# Side-chain substitutions in a nanobody directed at a Fido domain-containing protein

The target was a Fido domain-containing protein, and the sequence used may represent a single domain of it. The binder was a nanobody (VHH) of 125 residues, numbered sequentially along the chain and not by an antibody scheme.

Target sequence: MTVHYLSGEEILVAGSIASGFTLTVGEPAQFEANVARPATSMFGEDAFPDLWTKAAALLHAFATTQTLLDGNKRTAWAAAWTFLIFNGEVPLWWSAKLMDAYAERFMLQVAAGDLTVEQIATRLHEQAPRY

Starting nanobody sequence: QVQLQESGGGLVQAGGSLRLSCAASGRTESIALTGWFRQAPGKEREFVATIFRKRDITYYTDSVKGRFTISRDNAKNTVYLQMNSLKPDDTAVYYCAALAVLRDSSGRLYVREYWGQGTQVTVSS

Modelled complex:
């Protein structure tokens, strides 16, 4: 299966929708590193081997690094679900729920460094809408 | 700089169809997402549909699913909204909006939104 990775532009527009305001990158090098994180490969193997851990890696990167002047947690949330939508794990209509389904308490835990990528992946899977 | 111009609005009987166009000019390559919004009298502006510039990924509000179709022609820098099975509740001013990703003088990426002036759609019973 070919994985469809998000561009920085796609992440910024998804995050702007989820945040309710337009975004600005404050840390360009970290931003590019965050965008590339889900595709990380080590010794010829994916560091994040499935779509849920790839989405969680993207979420974790944006939630913990303050790469945007504002809207980091909402962008982390939006990027993860947009990634899952682009890869067919979540229905296309789910995007209308990005703002309504935002899990503030969960995202505060992620931003505080309290959750691993694996724990985040599990929680995203549990919260995913049913088909 | 991006400018958006809507066209195609008008008066139509319930059950009829209209196609709206949103023509973009200026730095159109910077547009990442284009959408349609509408505002009925006395109501807040509401989301209708969006489409990504480089992906065949669309989103619709529930009340228009199956009746409205958003599409794009990137060569013409134009996004369309085909509206079928129109209802009086679809009466509103329809706005085209775009989110563009731009770079400032220091190289930072930022998002800017652009809006058209709107086109009136009136659906009579």
């Amino acid at each position: 299966m070919t994985v469809h990775y998000l561009s920085g532009e796609e992440i910024l527009v998804a995050g702007s929708i989820a945040s309710g305001f337009t975004l600005t990158v404050g840390e360009p090098a970290q931003f590019e590193a965050n965008v590339a994180r889900p595709a990380t490969s080590m010794f010829g193997e994916d560091a994040f081997p499935d779509l849920w851990t790839k989405a969680a890696a993207l979420l974790h990167a944006f939630a913990t690094t303050q790469t945007l002047l504002d809207g980091n947690k909402r962008t982390a949330w939006a990027a993860a679900w947009t990634f899952l939508i682009f890869n067919g794990e979540v229905p296309l209509w789910w995007s209308a729920k990005l703002m309504d389904a935002y899990a503030e308490r969960f995202m505060l835990q992620v931003a505080a460094g309290d959750l691993t990528v694996e724990q985040i992946a599990t929680r995203l899977h549990e919260q995913a809408p049913r088909y | 700089q991006v400018q958006l111009q809507e066209s195609g609005g008008g008066l139509v009987q319930a059950g009829g169809s209209l196609r709206l166009s949103c023509a973009a000019s200026g730095r159109t390559e910077s547009i990442a997402l284009t959408g349609w919004f509408r505002q009925a009298p006395g109501k807040e502006r509401e989301f209708v549909a969006t489409i990504f510039r480089k992906r065949d990924i669309t989103y619709y509000t529930d009340s228009v699913k199956g009746r409205f179709t958003i599409s794009r022609d990137n060569a013409k820098n134009t996004v369309y909204l085909q509206m079928n099975s129109l209802k009086p509740d679809d009466t509103a001013v329809y706005y085209c909006a775009a989110l563009a990703v731009l770079r400032d003088s220091s190289g930072r990426l930022y998002v800017r939104e652009y809006w058209g002036q709107g086109t009136q759609v009136t659906v009579s019973s």

The site on the target combined helical surface with loops. An early helix presented the acidic Glu9 and Glu10 beside the nonpolar Leu12, Val13 and Ile17. Around it lay the loops from His4 to Ser7 and from Thr22 to Gly26, and a later stretch including Phe86, Leu92 and Ser95.

All structures and outcomes described here came from computation, and none was measured by experiment. Each candidate was made from the best design so far, called the working design, and compared with it.

1. Y59R replaced the binder's Tyr59, a CDR2 residue that rested against the target's Ser95. Carrying this substitution, the binder was predicted to be greatly impaired in binding relative to the working design. No reliable model of the complex emerged, so the arginine could not be assigned contacts. A long, positively charged side chain may have been ill suited to this edge of the site.

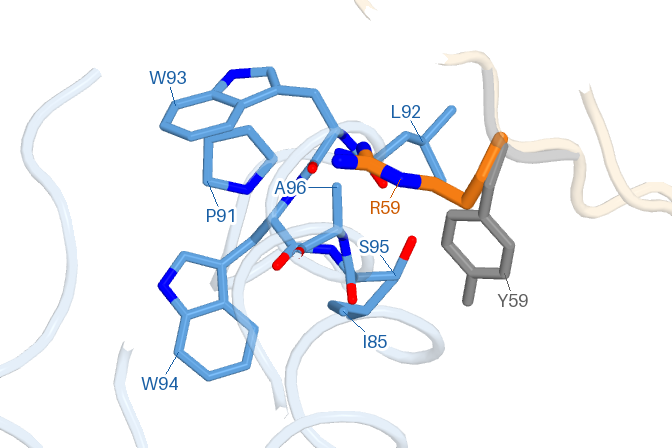
Y59R, with the variant laid onto the earlier design's pose near target residues Ile85 and Pro91 to Ala96; in the close-ups the old side chain is gray, the new one orange and the target's residues blue. Throughout, dashed lines are the polar contacts of just the one model drawn; the text follows the consensus of the predictions, so the two can differ.

2. R108H changed the binder's Arg108 in CDR3, which only grazed the target's Val25, Gly26 and Pro28. The predicted verdict on binding was a severe worsening, and the candidate could not be placed on the target with confidence. Such light contacts did not account for so large a loss. The arginine may have mattered through its charge or by supporting the shape of CDR3.

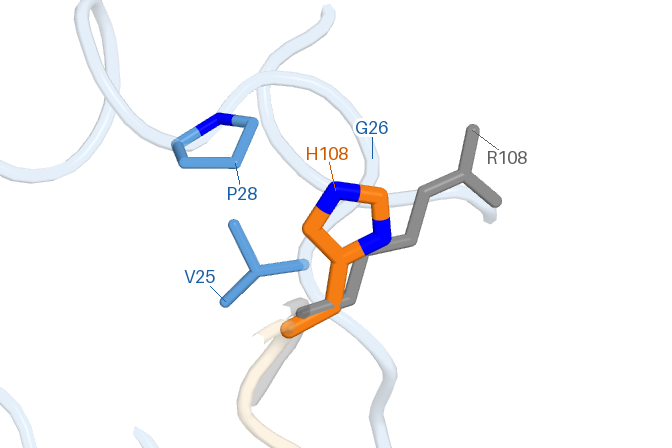
Close-up of R108H with target residues Val25, Gly26 and Pro28.

3. R108T put a small, branched, polar residue in place of the same arginine at the rim of the target's Val25 to Pro28 stretch. Relative to the working design, it seemed in the model to disfavor complex formation strongly. Again there was no dependable pose. Two quite different replacements had fared alike, which suggested that the cost lay in losing arginine.

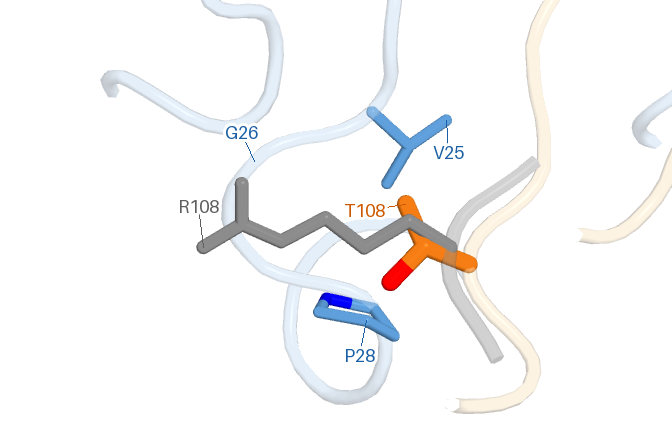
Close-up of R108T with target residues Val25, Gly26 and Pro28.

4. F52L altered the binder's Phe52 in CDR2, whose ring lay against the target's Glu10, Val13 and Phe86. This candidate was predicted to bind far more weakly than the working design, and its position on the target was uncertain. Leucine is hydrophobic but smaller and not flat, so it probably could not reproduce the broad contact of the ring.

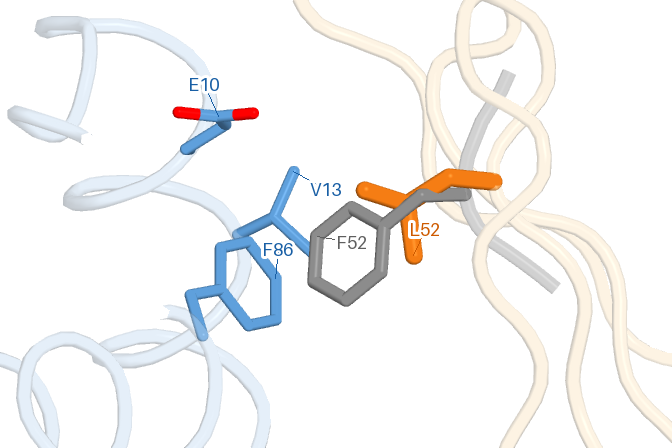
Close-up of F52L with target residues Glu10, Val13 and Phe86.

5. F52H exchanged that phenyl ring, with its contacts to the target's Glu10, Val13 and Phe86, for an imidazole. The result was computed to be a much looser binder than the working design, with no trustworthy bound structure. Aromatic character alone was apparently insufficient. Histidine is smaller and more polar, a likely disadvantage beside valine and phenylalanine.

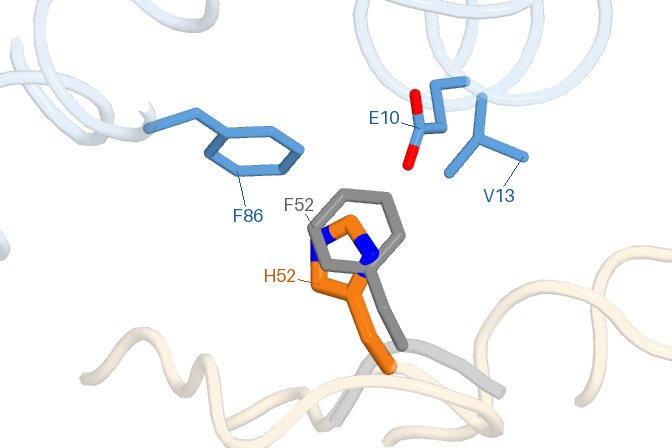
Close-up of F52H with target residues Glu10, Val13 and Phe86.

6. L109Q replaced the binder's Leu109 in CDR3, which touched the target's Leu12 and formed a main-chain hydrogen bond with the backbone of its Val25. With glutamine there, predicted binding improved, and the candidate became the working design. Gln109 kept both interactions, while the binder's Val101 gained contact with the target's Leu12. A polar amide may have suited the nearby target Glu9, or the loop may have settled more closely, but the contacts did not establish a cause.

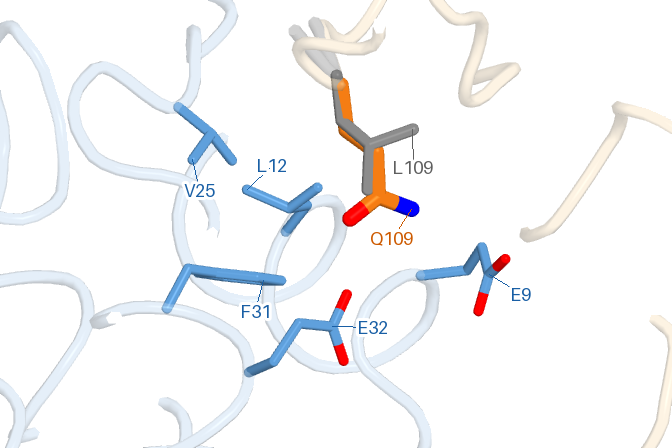
Close-up of L109Q with target residues Glu9, Leu12, Val25, Phe31 and Glu32.

7. Y59D substituted aspartate for the CDR2 tyrosine that lay against the target's Ser95. The computed verdict on binding was a large improvement, and Y59D joined L109Q in the working design. Asp59 now touched the target's Trp93. Set beside the arginine result, this suggested a preference for a short or negatively charged side chain. No salt bridge appeared, however, and the new contact alone did not explain the size of the gain.

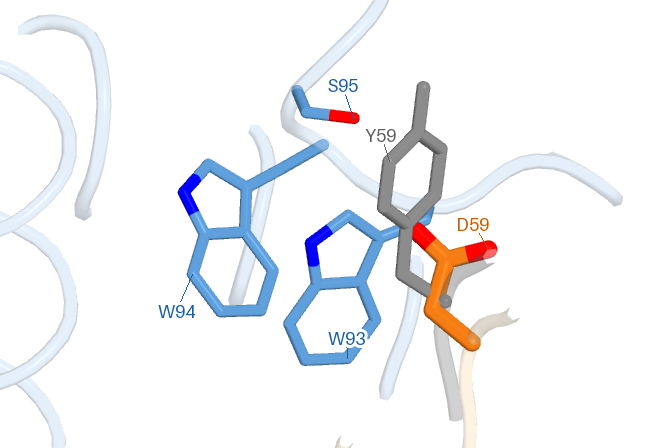
Close-up of Y59D with target residues Trp93, Trp94 and Ser95.

8. R55L/I57G changed two CDR2 residues together. The binder's Arg55 had formed a salt bridge with the target's Glu10, hydrogen-bonded to the backbone of Tyr5 and leaned on Phe86, which the binder's Ile57 also touched. Relative to the working design, the pair was predicted to disfavor complex formation heavily, and no convincing pose was found. Leucine could not supply the polar bonds of arginine, and glycine removed a nonpolar side chain while adding flexibility. Either or both could have been responsible.

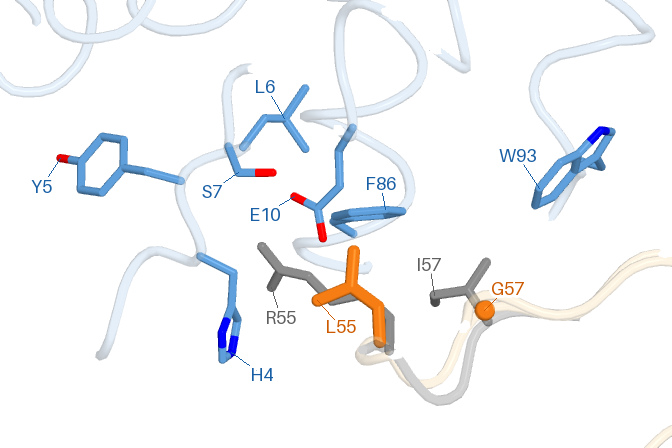
R55L/I57G, with the variant laid onto the earlier design's pose near target residues His4 to Ser7, Glu10, Phe86 and Trp93.

9. R55Y changed only the arginine that bridged the target's Glu10 and Tyr5 backbone and lay against Phe86. The candidate was expected to bind far more weakly than the working design. Tyr55 touched the target's His4, Glu10 and Phe86 and hydrogen-bonded to Glu10, but the salt bridge and the bond to Tyr5 were gone. The binder's Phe52, Asp59 and Val101 also lost contact with the target's Glu10, Trp93 and Leu12, respectively. A neutral hydroxyl appeared to be a poor substitute for a charged group that could join a carboxylate to a neighboring backbone.

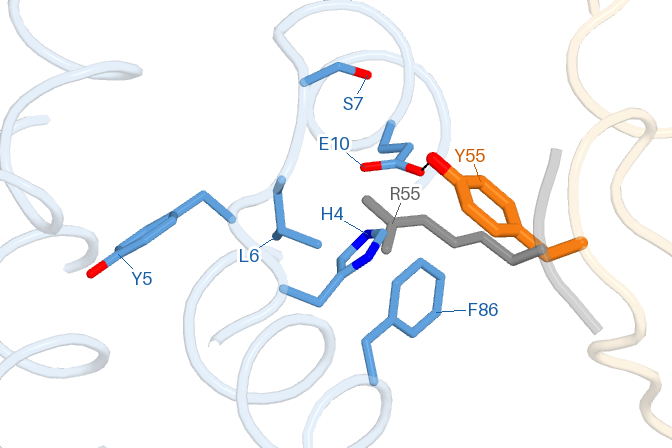
Close-up of R55Y with target residues His4 to Ser7, Glu10 and Phe86.

10. V111Y enlarged the binder's Val111 in CDR3. This residue sat against the target's Leu12 and Thr22, and its backbone hydrogen-bonded to Thr22 and to the main chain of Leu23. The resulting nanobody was modelled as a far looser binder than the working design and had no well-defined placement. Backbone pairing holds two chains close together, and there was probably too little room for a tyrosine ring.

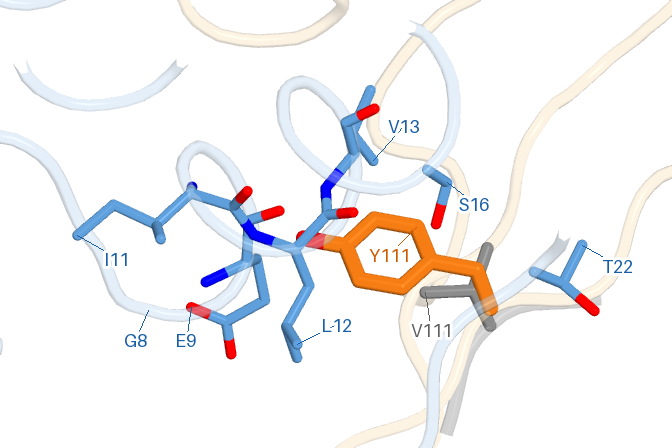
V111Y, with the variant laid onto the earlier design's pose near target residues Gly8, Glu9, Ile11, Leu12, Val13, Ser16 and Thr22.

11. F52Y added a hydroxyl to the binder's Phe52, which in the current working design contacted the target's Glu10, Phe86, Trp93 and Trp94. Carrying it, the binder was impaired in predicted binding, though less severely than in the earlier candidates at this position. Tyr52 retained only the Phe86 contact, and the binder's Val101 drew away from the target's Leu12. The hydroxyl may have been hard to accommodate in these largely nonpolar surroundings, displacing the ring.

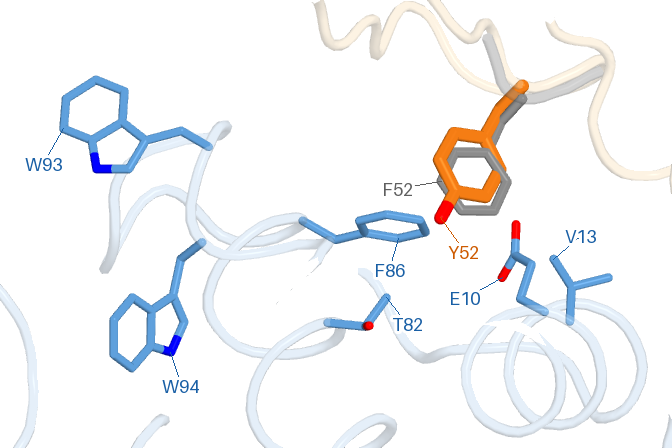
Close-up of F52Y with target residues Glu10, Val13, Thr82, Phe86, Trp93 and Trp94.

12. Q109L restored the original leucine where the binder's Gln109 touched the target's Leu12 and paired with the backbone of Val25. Binding, as computed, worsened. Leu109 kept these interactions and added nonpolar contact with Val25, so the contacts did not explain the decline. The result agreed with candidate 6, and glutamine was retained.

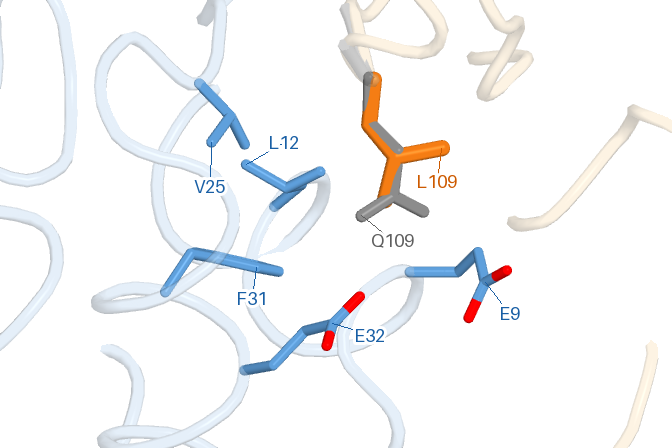
Close-up of Q109L with target residues Glu9, Leu12, Val25, Phe31 and Glu32.

13. S105A removed the hydroxyl from the binder's Ser105, a CDR3 residue with no lasting contact with the target. The substitution seemed to leave predicted complex formation essentially unaffected and was not carried forward. Ala105 likewise stayed clear of the target, which probably explained the tolerance. Elsewhere, the binder's Asp59 gained a hydrogen bond to the target's Ser95 without an evident benefit.

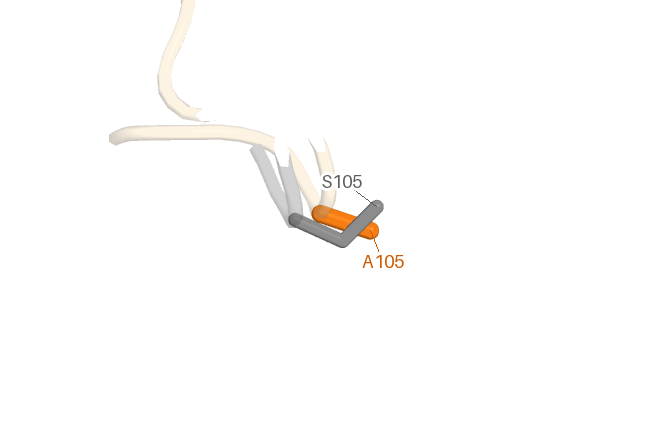
Close-up of S105A, with no target residue near enough to be drawn.

14. A32V/F52W enlarged two binder residues: Ala32 in CDR1, which touched the target's Val13, and Phe52, which met its Glu10, Phe86, Trp93 and Trp94. This candidate was predicted to bind more strongly and became the working design. Val32 reached the target's Glu9 and Glu10 as well as Val13, and Trp52 lay against Glu10, Val13 and Phe86. Some contacts lapsed: the binder's Arg55 no longer packed against Glu10, although the salt bridge survived, Asp59 left Trp93, and Val111 lost its backbone bond to Thr22. Fuller coverage of the target helix plausibly outweighed these losses, but neither substitution was tested alone, so the gain belonged to the pair.

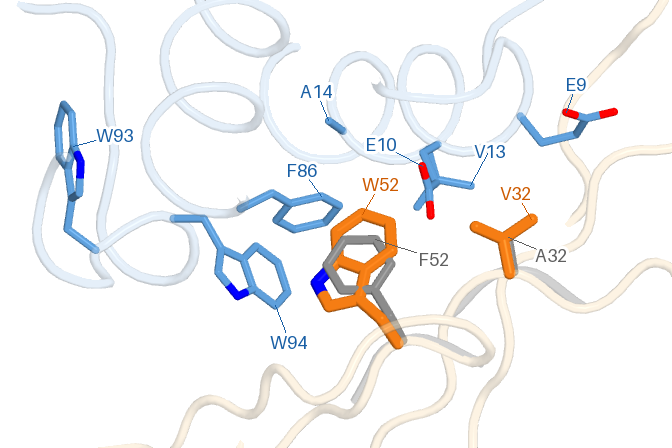
Close-up of A32V/F52W with target residues Glu9, Glu10, Val13, Ala14, Phe86, Trp93 and Trp94.

15. R55Y/R108E replaced two binder arginines. Arg55 engaged the target's Tyr5 backbone, Glu10 and Phe86, while Arg108 brushed Val25, Gly26 and Pro28. The candidate was computed to be a much looser binder than the working design. Tyr55 hydrogen-bonded to the target's His4 and touched His4 and Phe86, but no longer engaged Glu10 or Tyr5. Glu108 kept the same glancing contacts. The lost salt bridge was a likely contributor, as in candidate 9, and the effect of reversing the charge at position 108 could not be separated from it.

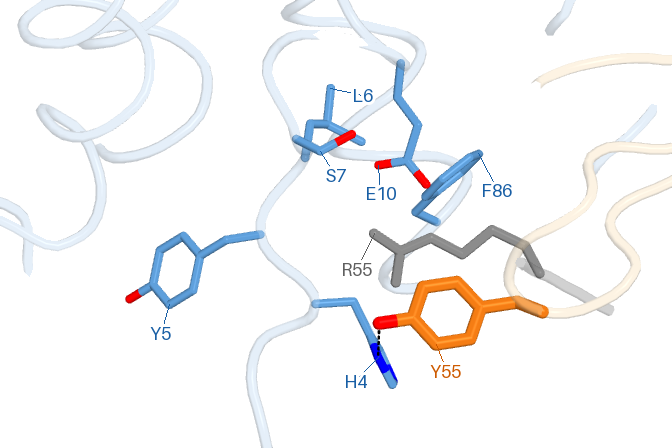
Close-up of R55Y with target residues His4 to Ser7, Glu10 and Phe86.

16. Q109L was applied to the working design that now contained A32V/F52W. Here the binder's Gln109 hydrogen-bonded to the target's Glu9, besides touching Leu12 and pairing with the Val25 backbone. Carrying leucine, the binder was about unchanged in predicted binding, and glutamine stayed. Leu109 gave up the Glu9 bond, kept the other interactions and added contact with Val25, perhaps an even exchange. The contacts did not show why the same substitution had been costly in candidate 12, and the advantage of glutamine appeared to depend on the rest of the binder.

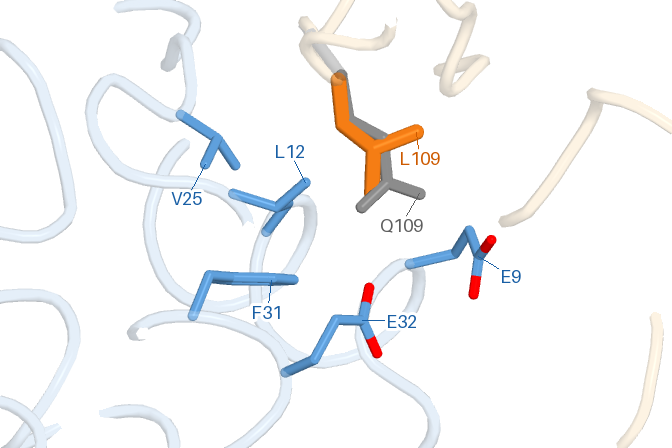
Close-up of Q109L with target residues Glu9, Leu12, Val25, Phe31 and Glu32.

17. V111I added one carbon to the binder's Val111, which fitted against the target's Leu12, Thr22 and Leu23 and shared a backbone hydrogen bond with Leu23. The predicted verdict on binding was a sharp worsening. Ile111 still touched Leu12 and Thr22 but lost both the contact and the bond with Leu23. Together with the tyrosine result, this suggested a tightly limited space in which even a little extra bulk pushed the backbones apart.

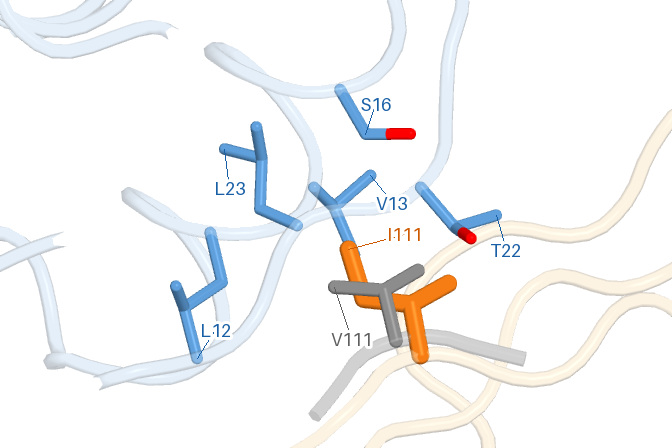
Close-up of V111I with target residues Leu12, Val13, Ser16, Thr22 and Leu23.

18. L99I exchanged the binder's Leu99 in CDR3, which lay against the target's Val13 and Ile17, for its isomer. In the model, this left complex formation about as favorable as before, and the substitution was not adopted. Ile99 touched the same residues, and the binder's Glu113 gained contact with the target's Thr22. This nonpolar patch seemed to accept either pattern of branching.

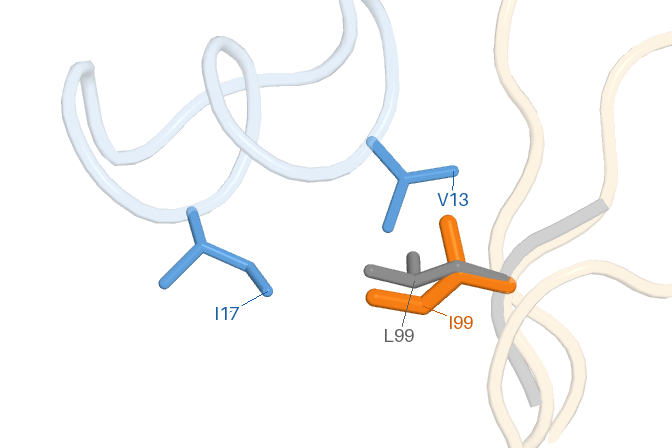
Close-up of L99I with target residues Val13 and Ile17.

The best design overall was candidate 14, which carried A32V/F52W/Y59D/L109Q. It was predicted to bind far better than the starting nanobody, and its interface was modelled with confidence.

Final nanobody sequence: QVQLQESGGGLVQAGGSLRLSCAASGRTESIVLTGWFRQAPGKEREFVATIWRKRDITDYTDSVKGRFTISRDNAKNTVYLQMNSLKPDDTAVYYCAALAVLRDSSGRQYVREYWGQGTQVTVSS

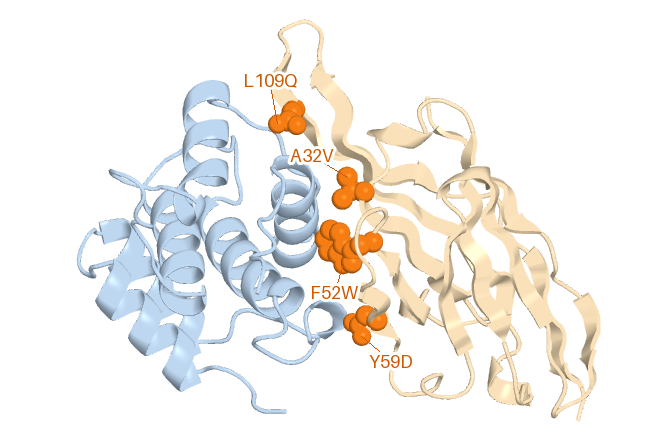
The whole final complex, with the target in pale blue, the binder in pale orange and the side chains that differ from the start as orange spheres.

For this target, the predictions favored nonpolar coverage of the helix bearing Leu12 and Val13, with polar anchors on either side. One anchor was the binder's Arg55, whose charge and reach joined the target's Glu10 and Tyr5 backbone. The other was main-chain pairing of binder residues 109 and 111 with the target's Val25 and Leu23, which was best served by a compact valine at 111.

Between these anchors, binder position 52 called for a large, mostly nonpolar aromatic ring against the target's Glu10, Val13 and Phe86: phenylalanine or, better, tryptophan together with valine at 32. The binder's Leu33, Ile57, Val101 and Tyr110 supplied further contact, and either leucine or isoleucine served at 99. Aspartate was strongly preferred at 59, beside the target's Leu92 to Ser95 stretch. Glutamine at 109 matched or exceeded leucine, depending on the background, and arginine was best kept at 108 despite its slight contact.

The substitutions that the predictions counted against were arginine at 59, smaller or more polar residues at 52, the tested replacements of Arg55 and Arg108, and added bulk at 111.